# Nanobody design against an MmcQ/YjbR family protein

The target is an MmcQ/YjbR family DNA-binding protein from Alphaproteobacteria, possibly a single domain of it. The site is mostly helical, with a patch of leucine and alanine among many glutamates.

Target sequence: MTAPDLSPAFAKARKAAAGLRQVEESTWYGTPALKVGGKGFMRVKDAETLVLMCPLEEKELLIEAAPEIYFETDHYKGWAAILVRAARITDAELARRLEVAWRLKAPRRLLKDR

Starting nanobody: QVQLVESGGGLVQAGGSLRLSCAASGSDSKILAAGWYRQAPGKERELVAAIRSESGSTYYADSVKGRFTISRDNAKNTVYLQMNSLKPEDTAVYYCAALFPELIGLYWGQGTQVTVSS

Predicted complex (target, then binder):
């Protein structure tokens, strides 16, 4: 068996992150990732799953309100990260989630908005 | 600018009922999903009920199942929590929180006190 192709999942995330400033493409745990200021805010976990940084209380609401899109495994309990089913999330919703994740990791100077 | 305004809290005897409301104002954006959280003194805030506006799908914490009902009125951009058979352990500040399409992050109300006396 060949290794799963992660390029489509990463391309979806890259497209959805296009409006964010100073995003760096990288790897994290051996898979494609997005970083800001050297800090990871998203990575591709596998062909079907993205990991996004997410505030704990927001994560809880997302999982309970939309379990068809959002979930966690025991490994991620207590962490400010949420698992996302890439095929289930729309591009627009993914862009909003990536901005939240980016804001959690971005340097303070980049967070000033009008 | 979106604000969430809670109302309906108060003092009630055990076994009684209260109905909380959470109205979104200050924008045309509709609630995508909402939840009611509560925080008792010295405890962490916990999610007790949630609803997705599009589908109407609901979630309830085990401690409130069968007693609390979350609902929404999409035309009024408002979410409700009907609390029946109240117990002293339900005493807490109750917060509404909501997600909106086109907006970033989770929005919180200021909280409303619910006190259940024995």
């Amino acid at each position: 068996m060949t290794a799963p192709d992660l390029s489509p999942a990463f391309a979806k995330a890259r497209k959805a992150a296009a409006g964010l400033r100073q995003v760096e493409e990288s790897t994290w745990y051996g898979t494609p990732a997005l970083k800001v200021g050297g800090k990871g805010f998203m990575r591709v976990k596998d062909a079907e799953t993205l990991v996004l940084m997410c505030p704990l209380e927001e994560k809880e609401l997302l999982i309970e309100a939309a379990p068809e899109i959002y979930f966690e495994t025991d490994h991620y309990k207590g962490w400010a990260a949420i698992l996302v089913r890439a095929a289930r999330i729309t591009d627009a919703e993914l862009a909003r989630r990536l901005e939240v994740a980016w804001r959690l990791k971005a340097p303070r100077r980049l967070l000033k908005d009008r | 600018q979106v604000q969430l305004v809670e109302s309906g809290g108060g003092l009630v005897q055990a076994g009684g009922s209260l109905r909380l409301s959470c109205a979104a104002s200050g924008s045309d954006s509709k609630i995508l999903a909402a939840g009611w959280y509560r925080q008792a003194p010295g405890k962490e805030r916990e999610l007790v009920a949630a609803i997705r506006s599009e589908s109407g799908s609901t979630y309830y914490a085990d401690s409130v199942k069968g007693r609390f009902t979350i609902s929404r009125d999409n035309a009024k951009n408002t979410v409700y929590l009907q609390m029946n058979s109240l117990k002293p352990e339900d005493t807490a500040v109750y917060y509404c929180a909501a997600l909106f399409p086109e907006l970033i992050g989770l929005y919180w109300g200021q909280g409303t006190q619910v006190t259940v006396s024995s």

All structures and outcomes here are model predictions, not experimental results. Numbering is sequential along each chain rather than by an antibody scheme, and residues are the nanobody's unless marked as the target's.

At the start, CDR3 places Leu99 against target Glu58, Leu61 and Leu62, Ile104 against target Glu99, and Leu106 against target Glu58. In CDR2, Arg52 forms a salt bridge with target Glu68, and Tyr59 rests on target Glu64. In the framework, Leu47 meets target Glu60 and Glu64, while Tyr37, Arg45 and Trp108 gather around target Glu57.

Step 1. Gly35→Tyr is predicted to impair binding severely. This CDR1 glycine only grazes target Leu61, and with tyrosine the model cannot place the nanobody reliably. There is probably too little room for an aromatic ring.

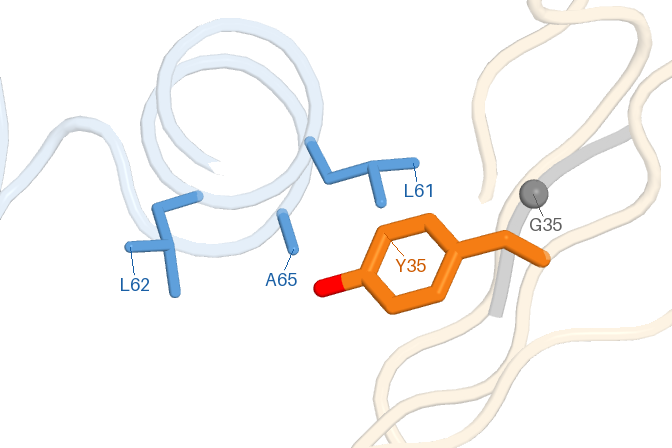
Gly35→Tyr beside target Leu61, Leu62 and Ala65, with the old side chain gray, the new one orange and target residues blue. Dashes in these pictures mark polar contacts in a single prediction; only those that persist from model to model count as bonds in the text.

Step 2. Gly35→Glu/Tyr59→Arg is expected to hurt greatly, and no dependable pose emerges. An acid beside hydrophobic target Leu61 could be costly, as could losing the ring that covers target Glu64, but the two effects cannot be separated.

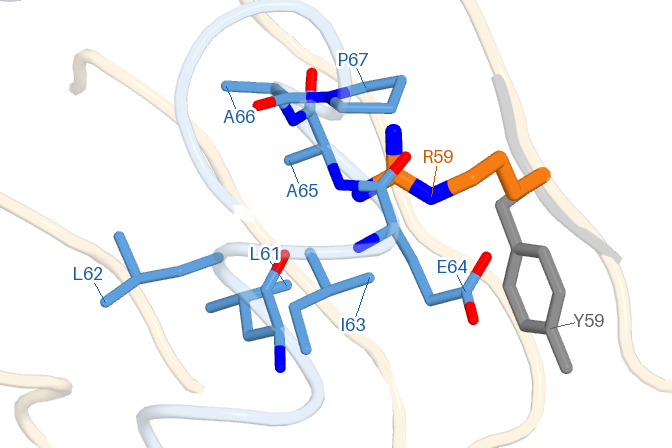
Tyr59→Arg overlaid on the earlier design's pose, near target Glu64 and its neighbors.

Step 3. Thr58→Ala makes the design far more likely to bind, by the model, and it becomes the running best. Neither side chain at this CDR2 position keeps a contact with the target. Elsewhere, Ala50 settles against target Glu64 and Ala65, Arg52 loses its salt bridge to target Glu68, and Tyr37 and Trp108 release target Glu57. The smaller residue may let the nanobody sit differently, though the contacts do not explain so large a gain.

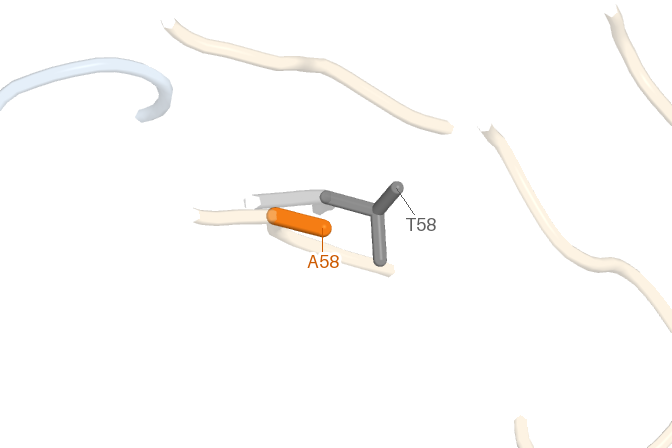
Thr58→Ala, with no target residue near enough to draw.

Step 4. With Ala34→Val/Tyr59→Leu, the model finds binding much less likely and gives no trustworthy pose. Ala34 in CDR1 lies at the edge of target Leu61, where a branched side chain may not fit. Leucine may also cover target Glu64 less well than a flat ring does.

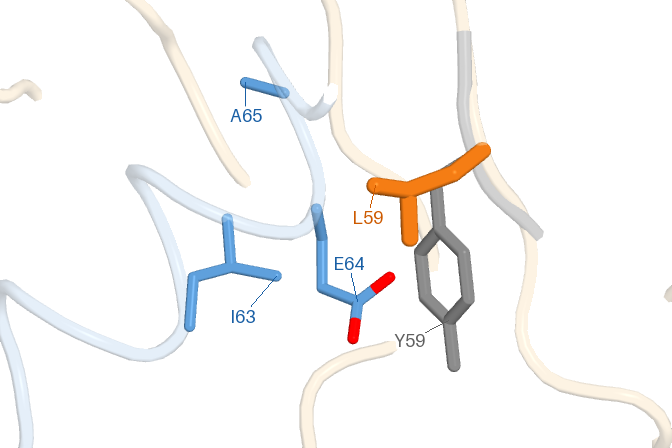
Tyr59→Leu overlaid on the earlier design's pose, beside target Ile63, Glu64 and Ala65.

Step 5. Ala34→Tyr/Ala50→Leu is predicted to impair binding sharply. Ala34 brushes target Leu61, and Ala50 in CDR2 fits against target Glu64 and Ala65. Enlarging both leaves the complex uncertain, which suggests crowding at one or both positions.

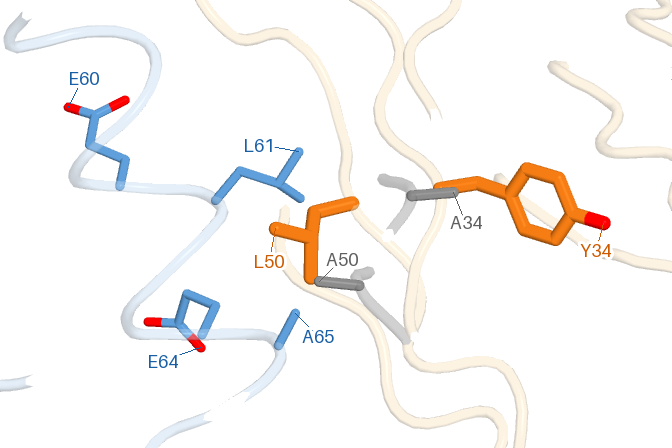
Ala34→Tyr/Ala50→Leu with target Glu60, Leu61, Glu64 and Ala65.

Step 6. The CDR3 pair Ala97→Val/Leu106→Arg is expected to hurt badly. In the running best, Ala97 just reaches target Leu61 and Leu106 lies against target Glu57. Arginine might seem suited to that acid, yet the variant has no reliable pose. Lost nonpolar packing or added bulk at position 97 could be responsible.

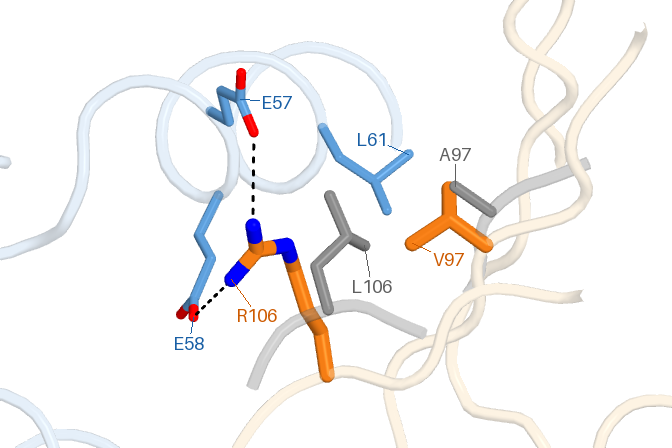
Ala97→Val/Leu106→Arg with target Glu57, Glu58 and Leu61.

Step 7. Leu32→Asn leaves the design far less likely to bind, by the model. The CDR1 leucine lightly touches target Glu93, whereas asparagine holds no lasting contact. Arg52 regains its salt bridge to target Glu68 without rescuing the design. These small changes hardly explain the loss, so leucine may also help shape its loop.

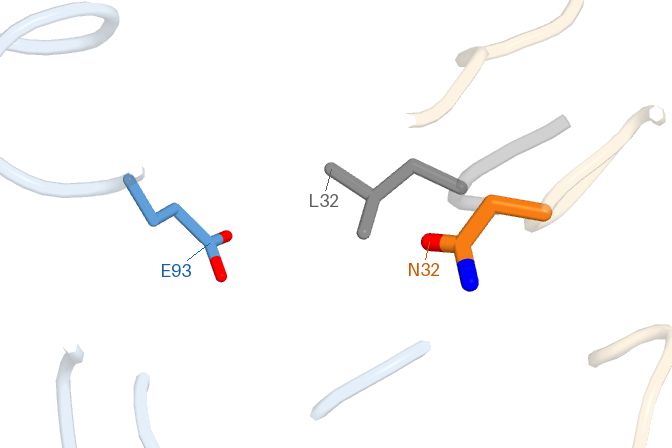
Leu32→Asn near target Glu93.

Step 8. Ala34→Leu/Gly105→Ser is predicted to impair binding greatly. Ala34 makes only glancing contact with target Leu61, as does Gly105 in CDR3 with target Glu58. With both enlarged, the model cannot settle on a pose, and this step alone does not show which mutation matters.

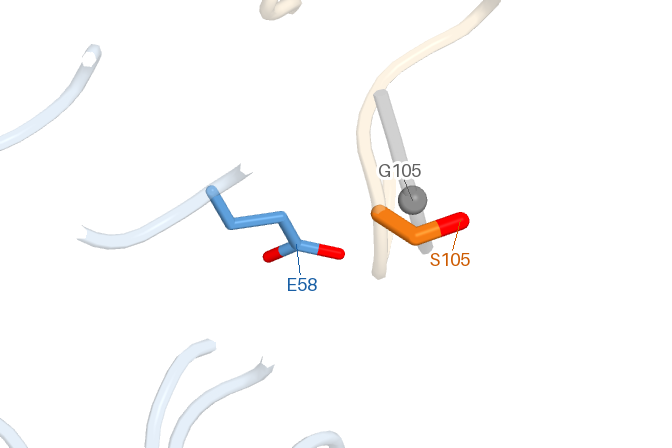
The Gly105→Ser mutation of the pair, near target Glu58.

Step 9. Gly105→Ser alone is expected to hurt severely, again with no reliable pose. Serine is therefore enough to account for the previous loss, and the effect of Leu34 remains unknown. Since Gly105 scarcely meets target Glu58, its value may lie in the backbone shapes that glycine permits.

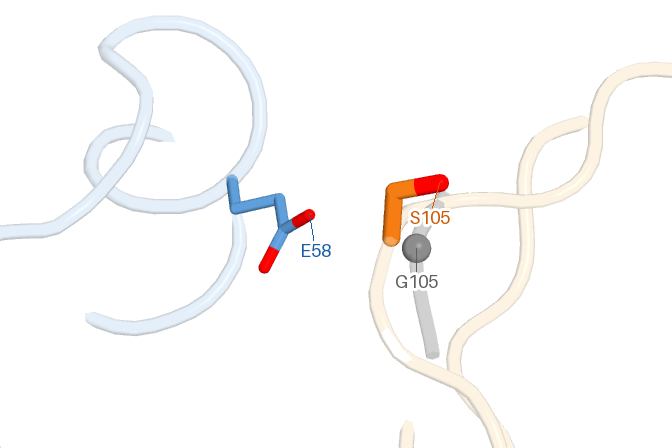
Gly105→Ser on its own, near target Glu58.

Step 10. By the model, Ser57→Val/Ala98→Phe is much less likely to bind. Ser57 in CDR2 skims target Ala65, and Ala98 in CDR3 skims target Leu61. The variant cannot be placed with confidence. Crowding by the phenyl ring is plausible, but neither mutation is tested alone.

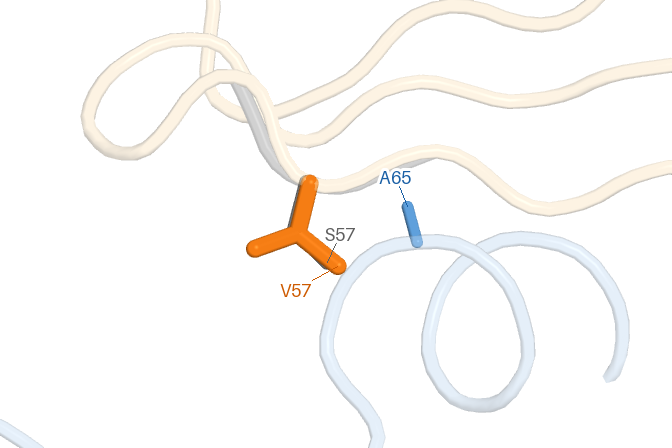
Ser57→Val overlaid on the earlier design's pose, beside target Ala65.

Step 11. Ala33→Val/Tyr59→Phe is predicted to improve binding, and both mutations join the running best. In CDR1, Val33 sits firmly on target Leu61 and Ala65, which alanine hardly reaches. Phe59 keeps the contact with target Glu64, while Arg52 comes away from target Ala65. Better filling of the hydrophobic patch is the likely reason, although this step does not isolate it.

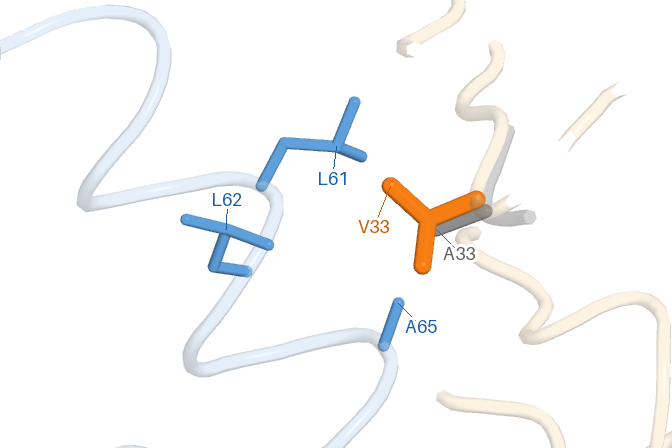
Ala33→Val with target Leu61, Leu62 and Ala65.

Step 12. Arg52→Tyr is expected to hurt. By now Arg52 lies on target Ala66 and forms a salt bridge with target Glu93. Tyrosine contacts target Ala65, Ala66 and Ile69, but offers that glutamate only a hydrogen bond. Val33 also loses target Ala65, and Ala50 loses target Glu64. The ring's packing apparently does not repay the lost charge pair and neighboring contacts.

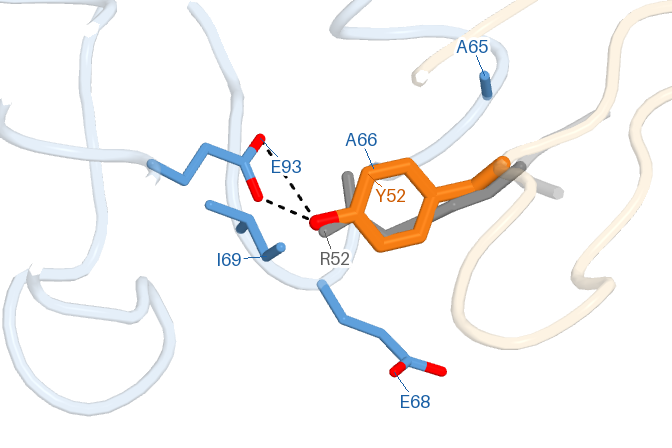
Arg52→Tyr among target Ala65, Ala66, Glu68, Ile69 and Glu93.

Step 13. Pro101→Arg is expected to help and is carried forward. The backbone of this CDR3 proline accepts a hydrogen bond from target Arg96, which the new arginine only brushes. The contacts do not explain the gain. A freer loop or added positive charge near an acidic surface might contribute.

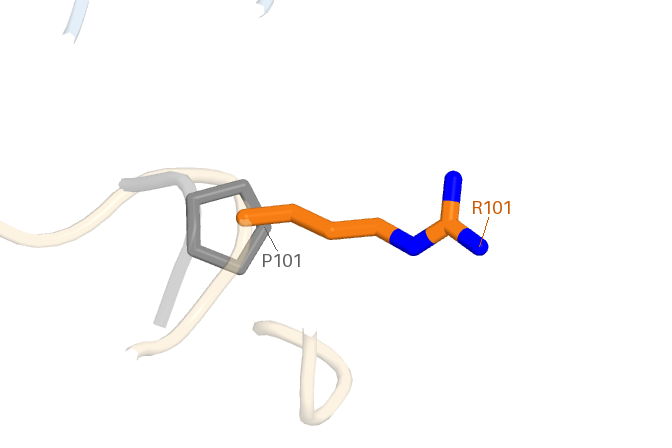
Pro101→Arg, with no target residue close enough to show.

Step 14. Leu32→Val/Val33→Leu is predicted to impair binding heavily. Leu32 now rests on target Glu93, a contact that valine gives up, while Leu33 keeps target Leu61 and Ala65 and adds target Leu62. Arg52 gains target Ala65 but loses its salt bridge to target Glu93, Ala50 leaves target Glu64, and the Arg101 backbone hydrogen-bonds to target Arg96. Losing Leu32 is a plausible cause, given step 7, but Leu33 may also displace its neighbors.

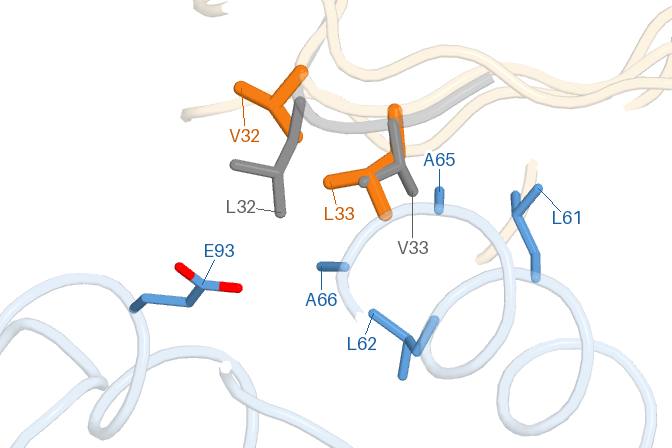
Leu32→Val/Val33→Leu with target Leu61, Leu62, Ala65, Ala66 and Glu93.

Step 15. Phe59→Tyr leaves predicted binding about the same, and the running best keeps phenylalanine. Either ring lies on target Glu64, and a salt bridge gained between Arg45 and target Glu57 brings no evident benefit. The hydroxyl seems unimportant, which points to Val33 as the source of the gain in step 11.

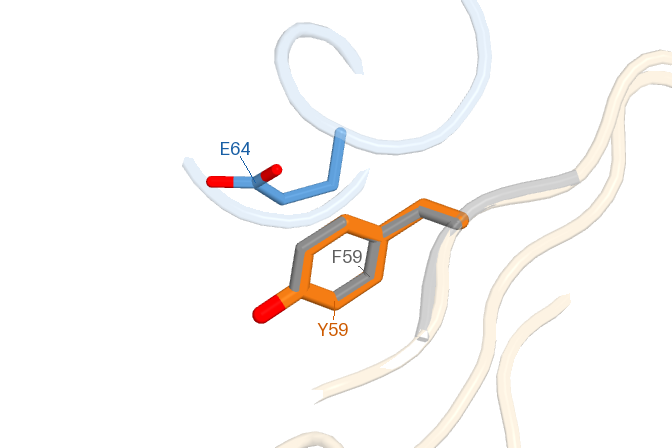
Phe59→Tyr beside target Glu64.

Step 16. Phe59→Tyr/Ile104→Pro makes binding far less likely, by the model. Tyr59 keeps target Glu64 and is neutral alone, so the loss points to proline. Ile104 packs against target Glu99 and Val100, whereas proline only grazes these and target Arg96, and may also distort CDR3. Ala50 loses target Glu64, and gained contacts from Arg45 to target Glu57 and Leu99 to target Leu61 do not compensate.

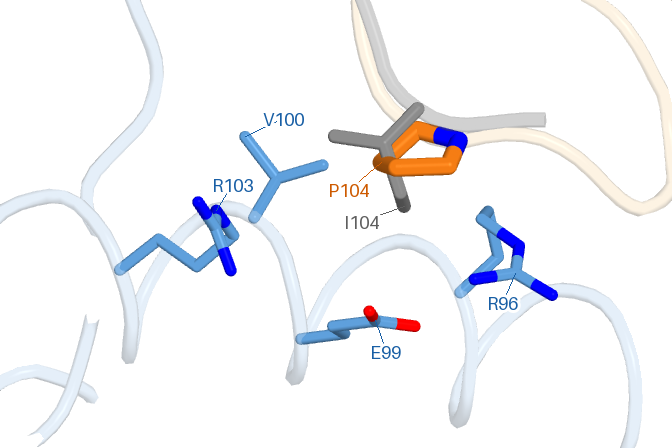
Ile104→Pro with target Arg96, Glu99, Val100 and Arg103.

Step 17. Gly105→Leu is expected to hurt. Glycine's faint contact with target Glu58 disappears, and leucine makes no steady one of its own. The penalty is milder than serine's on an earlier design, so bulk alone is a poor explanation. A loop that prefers glycine would fit both results.

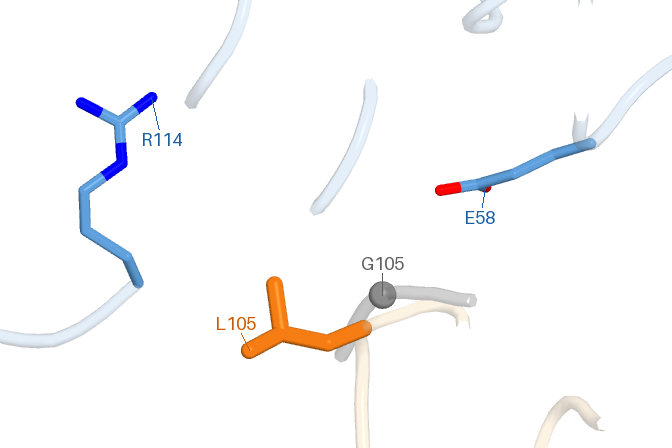
Gly105→Leu with target Glu58 and Arg114.

The best design overall comes from step 13 and carries Ala33→Val/Thr58→Ala/Tyr59→Phe/Pro101→Arg. By the model, it is far more likely to bind than the starting nanobody, and its interface is predicted with confidence.

Final nanobody: QVQLVESGGGLVQAGGSLRLSCAASGSDSKILVAGWYRQAPGKERELVAAIRSESGSAFYADSVKGRFTISRDNAKNTVYLQMNSLKPEDTAVYYCAALFRELIGLYWGQGTQVTVSS

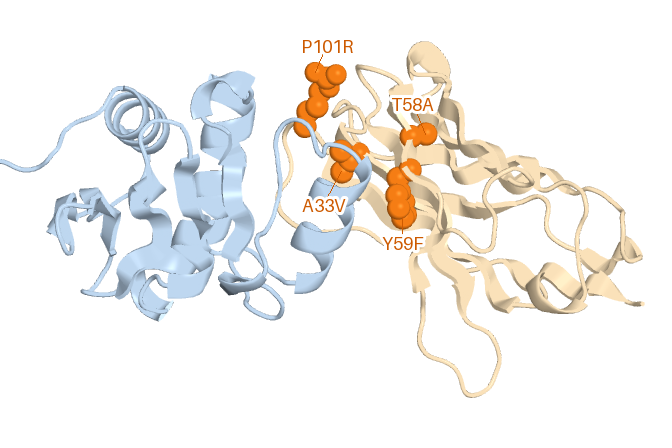
The whole final complex, with the target pale blue, the nanobody pale orange and side chains that differ from the start as orange spheres.

The predictions favor a binder that covers target Leu61, Leu62 and Ala65 with modest nonpolar side chains, here Val33, Ala50 and Leu99. Around them, Leu47 lies on target Glu60 and Glu64, Leu106 on target Glu57, and Ile104 on target Glu99 and Val100. Either phenylalanine or tyrosine serves at position 59, against target Glu64. Target Glu93 is best met by Leu32 and a salt bridge from Arg52. Ala58, Arg101 and Gly105 are also favored, despite making little or no direct contact.

The predictions disfavor shortening Leu32, exchanging Arg52 for tyrosine, putting proline at position 104 and replacing Gly105. Every variant that enlarges Ala34, Gly35, Ala97 or Ala98 near target Leu61 fares much worse, although only position 35 is tested alone, so these are safest kept small.